# Tuning an antibody Fv against a Bacillota helix-turn-helix protein

The starting design is an antibody Fv, with a heavy chain (HC) and a light chain (LC), and it has no reliably predicted position on its target. That target is a DNA-binding helix-turn-helix protein from Bacillota, possibly just one domain of it.

Target sequence: MYFYQRIRDLREDNDLSQQKVADYPEVTRQQYQLYECGKREMPMHLFIKLADFYKVSLDYLAGRRLHRKDSHS

Starting design: VH: QVQLVESGAEVKKPGSSVKVSCKASGGNFSRSRFSWVRQAPGRGLEWMGRFSVRRGTANYAQNFPGRVTITADKSTSTVYMELRSLTSDDTAVYYCARLDDGDYIDVWGQGTMVTVSS VL: AIRMTQSPSTLSASVGDRVTITCRASQTIKNYLAWYQQKPGKAPKLLIYDANTLQSGVPSRFSGSGSGTEFTLTISSLQPDDFATYYCQQVDDNTPSTFGQGTRLEIK

Computed backbone of the complex, before any changes:
């Protein structure tokens, strides 16, 4: 539920506009906004691209590391 | 709901500095990004720079080489713009502006008139 | 810095006219463009963002189009409230933002 907030936090921590982040997975800013605010569920391939962009694990980006300790970091 | 209230008009001598304040109310100041935009009388809008409160860093326009500093104070929800080495060409209205997630300006301050005269 | 050039600099028109203002960028900015309206003595007001998306509360007679380097603001049927100066702005994160020089829309 709150894992999409982590995506917004990462963008703001890096001082990026939504345009800059949307350019990496090659989606429109309007599409990116819907994913970031949770009004549209992000496809897994875009989620992976965002994890690559921010250089974080999928578990961190999805918020799963806060719930339990995962062995593959 | 977000409002930006700027400090009052200023009259300055050439060579001095001016620091304009912009108090933000509403919204989430610590997550906000701001710009400063000026407008000389009868002239167009001129972008001066952008500041990220969360990161604490600024980006500046190239036509103010080393003369502009943008800062913020989270405890008072206030953004500042300091312009140094003033000349008569710096006479303008100075707007603070809040940026949305796309860096478009969705809220403007009322503007601060800065007059530089000898 | 990306130069934004507006045309015309001044446009005279009558109530009910269809008017078009053009903004050209010195390099591609995709659709990262806004249009602002400014009346004398007032701060600017956002009309259009992402080149063609209307800001909330802006009348539907305003529209934007274009991408890349050439952009257009259109008012389909001019109203008395529309006499103002219009500015485009590019907001590409990779370079400092810049405004066009403005277009003053005057009553004929």
């Amino acid at each position: 539920m709150y894992f999409y907030q982590r995506i917004r936090d990462l963008r703001e921590d890096n001082d990026l506009s939504q345009q800059k982040v949307a350019d990496y997975p090659e989606v429109t800013r309007q599409q990116y906004q819907l994913y970031e605010c949770g009004k549209r569920e992000m496809p897994m391939h875009l989620f992976i691209k965002l994890a690559d962009f921010y250089k974080v694990s999928l578990d961190y980006l999805a918020g799963r590391r806060l719930h339990r300790k995962d062995s593959h970091s | 709901q977000v409002q930006l209230v700027e400090s009052g008009a200023e009259v300055k001598k050439p060579g001095s500095s001016v620091k304009v304040s912009c108090k933000a109310s509403g919204g989430n100041f610590s997550r906000s990004r701001f710009s400063w935009v000026r407008q000389a009388p009868g002239r167009g809008l001129e972008w001066m720079g952008r500041f990220s409160v969360r990161r604490g860093t600024a980006n500046y326009a190239q036509n103010f080489p080393g003369r502009v500093t943008i800062t913020a104070d989270k405890s008072t929800s206030t953004v500042y713009m300091e312009l140094r080495s003033l000349t008569s060409d710096d006479t303008a209205v100075y707007y603070c502006a809040r940026l949305d997630d796309g860096d478009y300006i969705d809220v403007w301050g009322q503007g601060t008139m800065v007059t530089v005269s000898s | 810095a990306i130069r934004m050039t507006q045309s015309p600099s001044t446009l005279s028109a009558s109530v009910g006219d269809r008017v078009t203002i053009t903004c050209r960028a010195s390099q591609t900015i995709k659709n990262y463009l806004a249009w602002y309206q400014q009346k004398p003595g007032k701060a600017p007001k956002l009309l259009i963002y992402d080149a063609n998306t209307l800001q909330s509360g802006v009348p539907s007679r305003f529209s934007g189009s274009g991408s890349g380097t050439e952009f257009t603001l259109t008012i389909s049927s001019l109203q008395p409230d529309d006499f103002a100066t219009y500015y485009c702005q590019q907001v590409d994160d990779n370079t400092p933002s810049t405004f066009g020089q403005g277009t003053r829309l005057e009553i004929k």

All structures and effects here come from computer predictions, and none has been measured. Numbering runs sequentially along each chain. Residues tagged HC or LC are the binder's, and each variant is compared with the current lead, initially the starting design.

## 1. HC S52->V + LC D50->S

The complex bearing HC S52->V + LC D50->S is predicted to be looser than with the current lead. CDR-H2 trades a hydroxyl for a branched hydrophobic group, and CDR-L2 loses a negative charge. Neither design docks convincingly, so contacts cannot explain the drop.

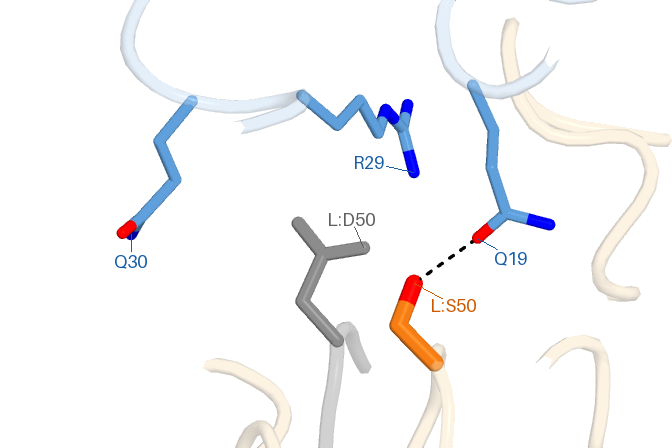
LC D50->S with target Q19, R29 and Q30, showing the old side chain in gray, the new one in orange and target residues in blue. The close-ups each come from a single predicted structure, whose polar contacts are dashed; the description keeps to bonds found in a majority of the models.

## 2. HC R55->Q + LC D93->F

Variant HC R55->Q + LC D93->F gives a predicted loss in affinity. Glutamine keeps the CDR-H2 position polar but removes its charge, while phenylalanine replaces an acid in CDR-L3. The pose remains uncertain, and neither mutation is kept.

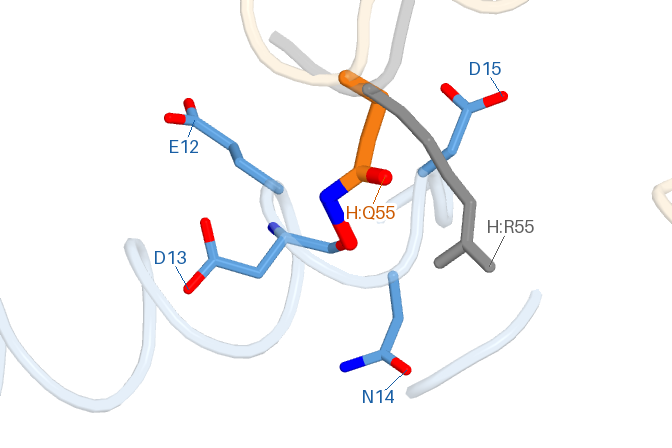
HC R55->Q with target E12, D13, N14 and D15.

## 3. HC R31->Y + LC D50->Y

In silico, the affinity of HC R31->Y + LC D50->Y declines relative to the current lead. Charged residues in CDR-H1 and CDR-L2 both become tyrosine. Tyrosine is common in antibody binding sites, but adding it here produces no settled interface.

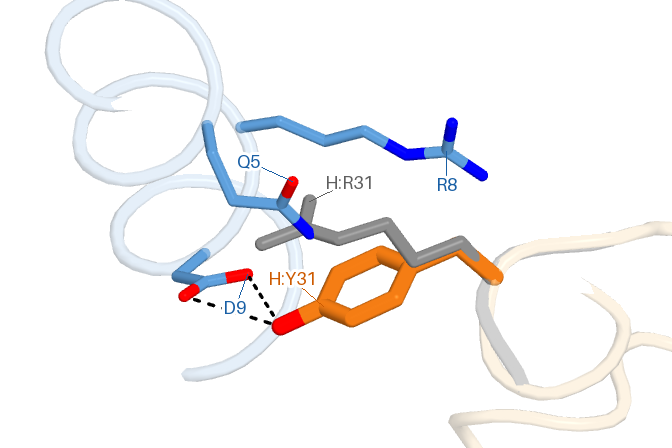
HC R31->Y with target Q5, R8 and D9, the old binder overlaid on the new pose.

## 4. HC G102->A + LC Y32->F

For HC G102->A + LC Y32->F, the computed verdict is an impaired binder. Alanine restricts the CDR-H3 backbone more than glycine does, and phenylalanine removes a hydroxyl from CDR-L1. Either could matter, but there are no dependable contacts to check.

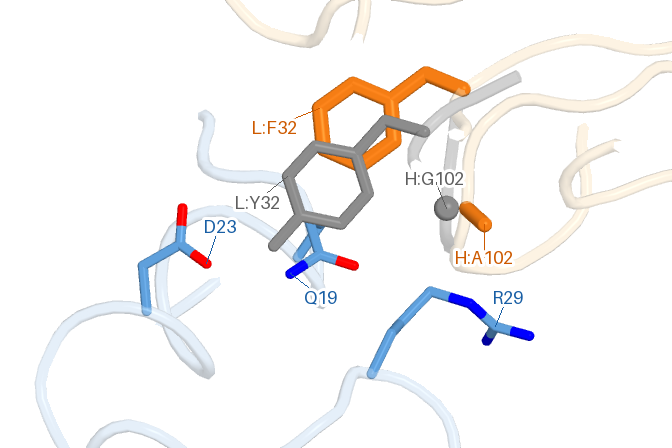
LC Y32->F and HC G102->A with target Q19, D23 and R29.

## 5. HC G102->S + LC K30->N

Predicted binding with HC G102->S + LC K30->N worsens. The same CDR-H3 glycine gains a small polar side chain, and CDR-L1 loses a positive charge. Both glycine replacements hint that this spot needs flexibility or has little room, though each comes with a second mutation and no clear pose.

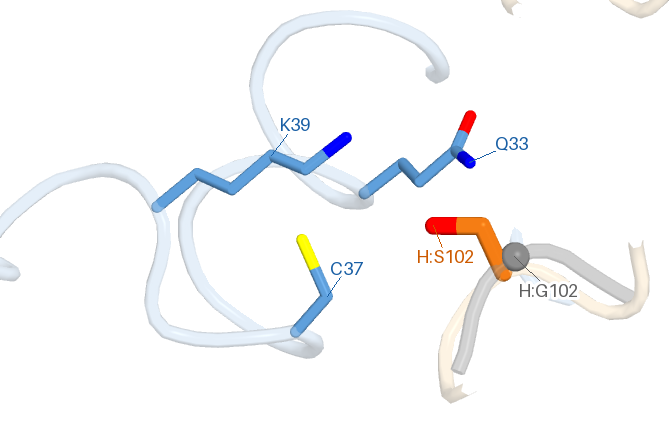
HC G102->S with target Q33, C37 and K39, the old binder overlaid on the new pose.

## 6. LC K30->R + LC D50->G

If LC K30->R + LC D50->G is introduced, binding is expected to weaken. Arginine preserves the CDR-L1 charge, whereas glycine removes the CDR-L2 side chain altogether. The placement is still too uncertain to reveal a cause.

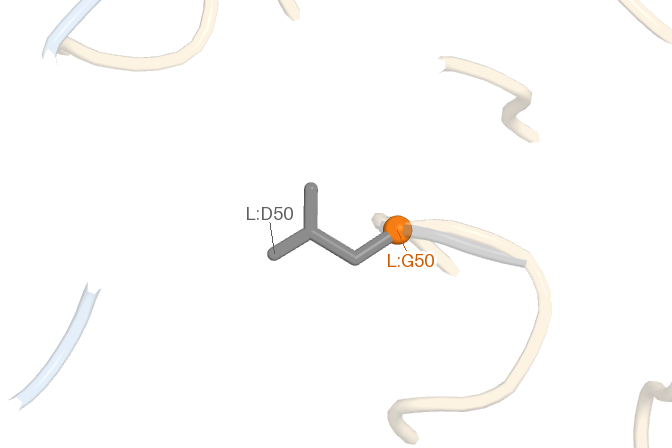
LC D50->G, with the old binder overlaid on the new pose and no target residue near enough to draw.

## 7. HC D101->L + HC D103->F

The modelled complex with HC D101->L + HC D103->F is likely looser than with the current lead. Two CDR-H3 acids become hydrophobic side chains that cannot form hydrogen bonds. A greasier loop does not give the Fv a defined site in this case.

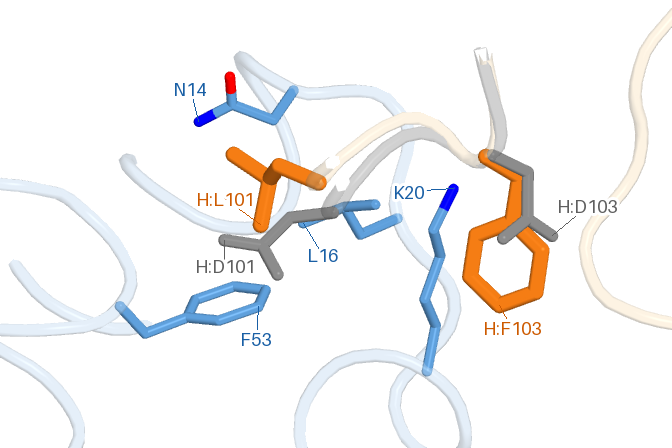
HC D101->L and HC D103->F with target N14, L16, K20 and F53, the old binder overlaid on the new pose.

## 8. HC R55->S + LC D50->I

Variant HC R55->S + LC D50->I shows a computed loss in affinity. CDR-H2 gets a small polar residue and CDR-L2 a hydrophobic one, again without a trustworthy pose. Serine, tyrosine, glycine and isoleucine at LC 50 have all appeared in losing pairs, which suggests, without isolating it, that the aspartate is useful.

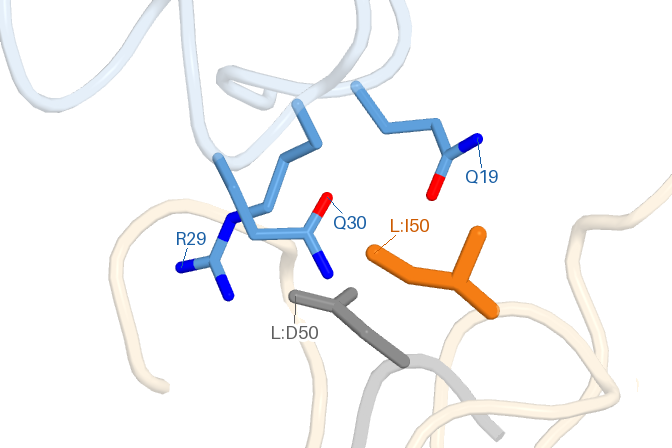
LC D50->I with target Q19, R29 and Q30.

## 9. HC R33->V + HC R55->K

In silico, affinity with HC R33->V + HC R55->K falls below that of the current lead. Valine removes a positive charge from CDR-H1, and lysine keeps one in CDR-H2. With the docking unresolved, the loss has no structural explanation.

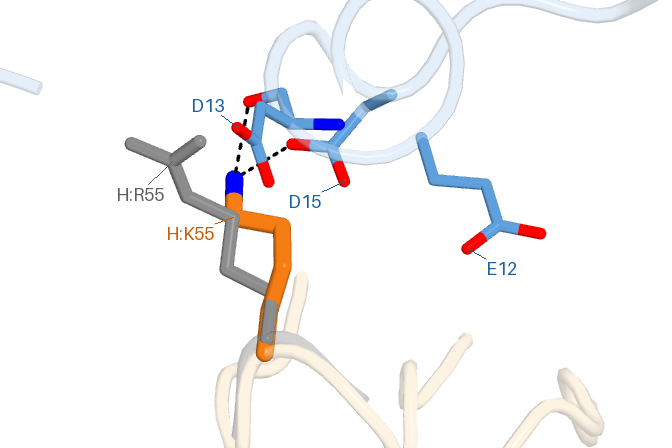
HC R55->K with target E12, D13 and D15, the old binder overlaid on the new pose.

## 10. HC R31->Y + LC Y49->R

For HC R31->Y + LC Y49->R, the predicted verdict is a weaker binder. The CDR-H1 tyrosine returns, now paired with an arginine in the framework just before CDR-L2. No reliable interface emerges, and the starting design is still the current lead.

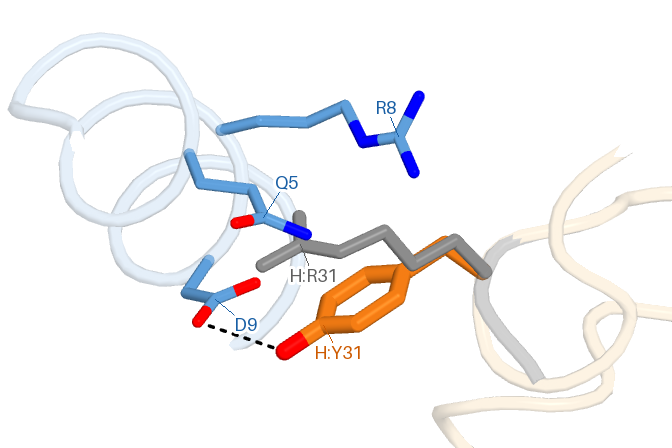
HC R31->Y with target Q5, R8 and D9, the old binder overlaid on the new pose.

## 11. HC R55->I + HC D103->Y

Predicted binding with HC R55->I + HC D103->Y improves greatly. Where the old residues had no dependable contacts, HC I55 in CDR-H2 now rests against target D13 and D15. HC Y103 in CDR-H3 lies along target D15, L16 and S17, hydrogen bonding to the D15 side chain and the backbones of D15 and L16.

Tyrosine plausibly suits this target loop because it offers both a flat packing surface and a hydroxyl. Aspartate might be repelled by target D15, and the phenylalanine of variant 7 lacks the hydroxyl. Isoleucine may supply a compact packing surface that glutamine, serine and lysine do not. The credit cannot be split, and both mutations enter the current lead.

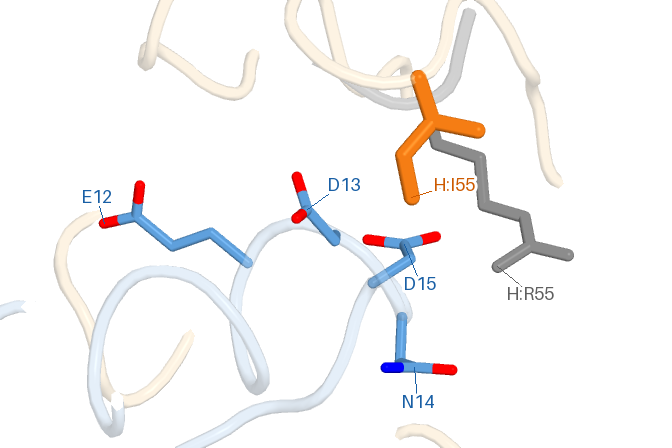
HC R55->I with target E12, D13, N14 and D15.

## 12. LC N94->D + LC P96->Q

If LC N94->D + LC P96->Q is introduced, binding is expected to strengthen. In CDR-L3, LC N94 only grazes target K20, and LC D94 grazes both S17 and K20. LC 96 makes no consistent target contact as either proline or glutamine.

Elsewhere, the LC D92 backbone gains a hydrogen bond to target K20. LC D93 loses its hydrogen bonds to target S17, and HC Y103 loses the one to the target D15 backbone. Extra negative charge near the lysine, or a loop relaxed by losing proline, might help, but the contacts do not clearly account for the gain. Both mutations are carried forward.

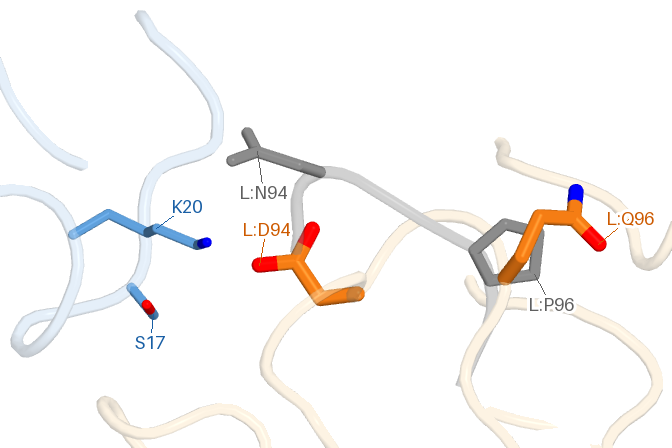
LC N94->D and LC P96->Q with target S17 and K20, the old binder overlaid on the new pose.

## 13. HC N59->R + LC Y49->T

The complex bearing HC N59->R + LC Y49->T is predicted to be tighter than with the current lead. HC N59 in CDR-H2 just brushes target D15, whereas the longer, positive HC R59 forms a salt bridge with it. Framework position LC 49 has only marginal contact with target R29 before and after, and HC Y104 loses a hydrogen bond to target Q19.

The salt bridge is the most plausible source of the gain, although it is not tested alone. This variant becomes the current lead.

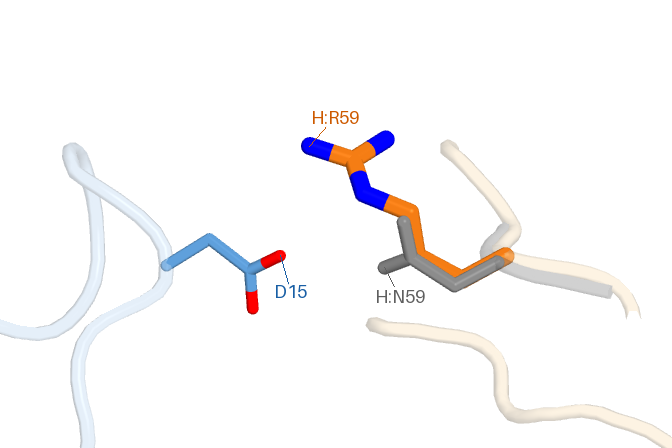
HC N59->R with target D15.

## 14. HC R54->K + HC Y104->E

Variant HC R54->K + HC Y104->E gives essentially no change in predicted affinity. In CDR-H2, lysine keeps the arginine's salt bridges to target D9, E12 and D13 and its packing on E12. It gives up packing on D9 but avoids a close like-charge approach to target R68. In CDR-H3, HC Y104 only skims target Q19 and R29, while HC E104 hydrogen bonds to Q19 and forms a salt bridge with R29.

HC D100 also pairs with target R29, HC Y103 regains its bond to the target D15 backbone, and LC K30 packs against target D23. However, HC R31 loses its salt bridge to target D9. The new polar contacts may only repay that loss and the cost of shedding water, and the current lead is unchanged.

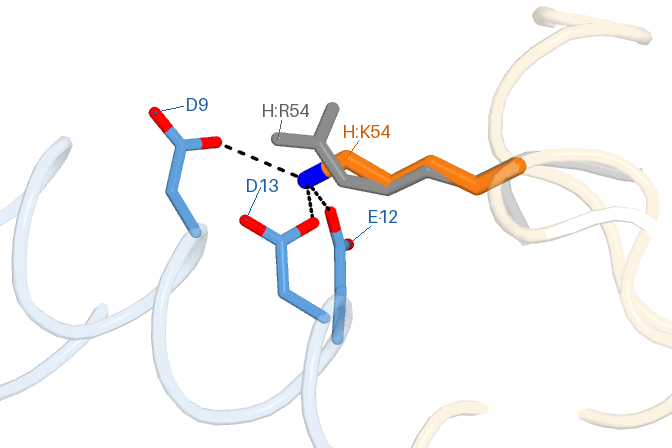
HC R54->K with target D9, E12 and D13.

## 15. HC R31->W + HC Y103->T

In silico, the affinity of HC R31->W + HC Y103->T drops far below that of the current lead. HC R31 in CDR-H1 forms salt bridges with target D9 and E12, despite sitting near target R8. Tryptophan merely packs on D9. In CDR-H3, HC T103 makes only glancing contact with target S17 and Q19, losing the tyrosine's packing and its hydrogen bonds to D15 and the L16 backbone.

HC R54 also loses its salt bridge to target E12, and hydrogen bonds vanish from LC Y32 to the target Q19 backbone and from LC D50 to target Q30. A new salt bridge from HC D101 to target R8 and extra packing on target R29 and D23 do not compensate. Both mutations probably remove useful anchors, and neither is kept.

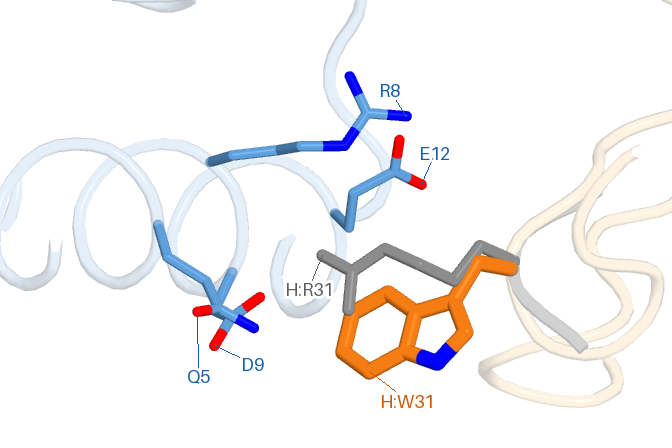
HC R31->W with target Q5, R8, D9 and E12.

## The overall best design

Variant 13 is the best, carrying HC R55->I + HC N59->R + HC D103->Y + LC Y49->T + LC N94->D + LC P96->Q. It has a confidently modelled interface and is predicted to bind far better than the starting design.

Final design: VH: QVQLVESGAEVKKPGSSVKVSCKASGGNFSRSRFSWVRQAPGRGLEWMGRFSVRIGTARYAQNFPGRVTITADKSTSTVYMELRSLTSDDTAVYYCARLDDGYYIDVWGQGTMVTVSS VL: AIRMTQSPSTLSASVGDRVTITCRASQTIKNYLAWYQQKPGKAPKLLITDANTLQSGVPSRFSGSGSGTEFTLTISSLQPDDFATYYCQQVDDDTQSTFGQGTRLEIK

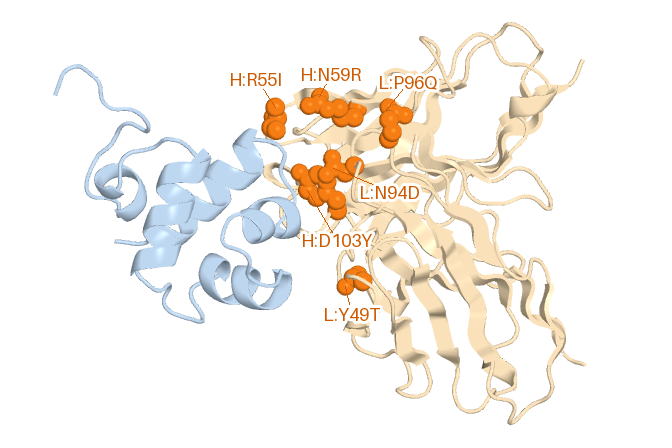
The whole final complex, with the target in pale blue, the binder in pale orange and side chains that differ from the start as orange spheres.

## What this target wants from a binder

The predictions favor positive side chains facing the target's acidic patch. HC R31 and HC R54 engage helical D9 and E12, with HC R54 also reaching D13, while HC R50 and HC R59 pair with D15 in the adjoining loop. Lysine appears workable at HC 54. The largest gain comes with isoleucine at HC 55 and tyrosine at HC 103, which together cover target D13 and the D15–S17 loop.

The rest of the site favors matched charges and hydrogen bonds. HC D101 pairs with target R11 and bonds backbone to backbone with Q18, and the HC G102 backbone bonds to target Q19. LC D92 meets target K20, LC K30 and LC Y32 hold target D23, and LC D50 engages target R29 and Q30.

The predictions argue against aromatics at HC 31, side chains at HC 102, replacing LC D50, and stripping the ring or hydroxyl from HC Y103. Every mutation comes in a pair, and many are judged without a reliable pose, so these cautions are tendencies rather than isolated effects.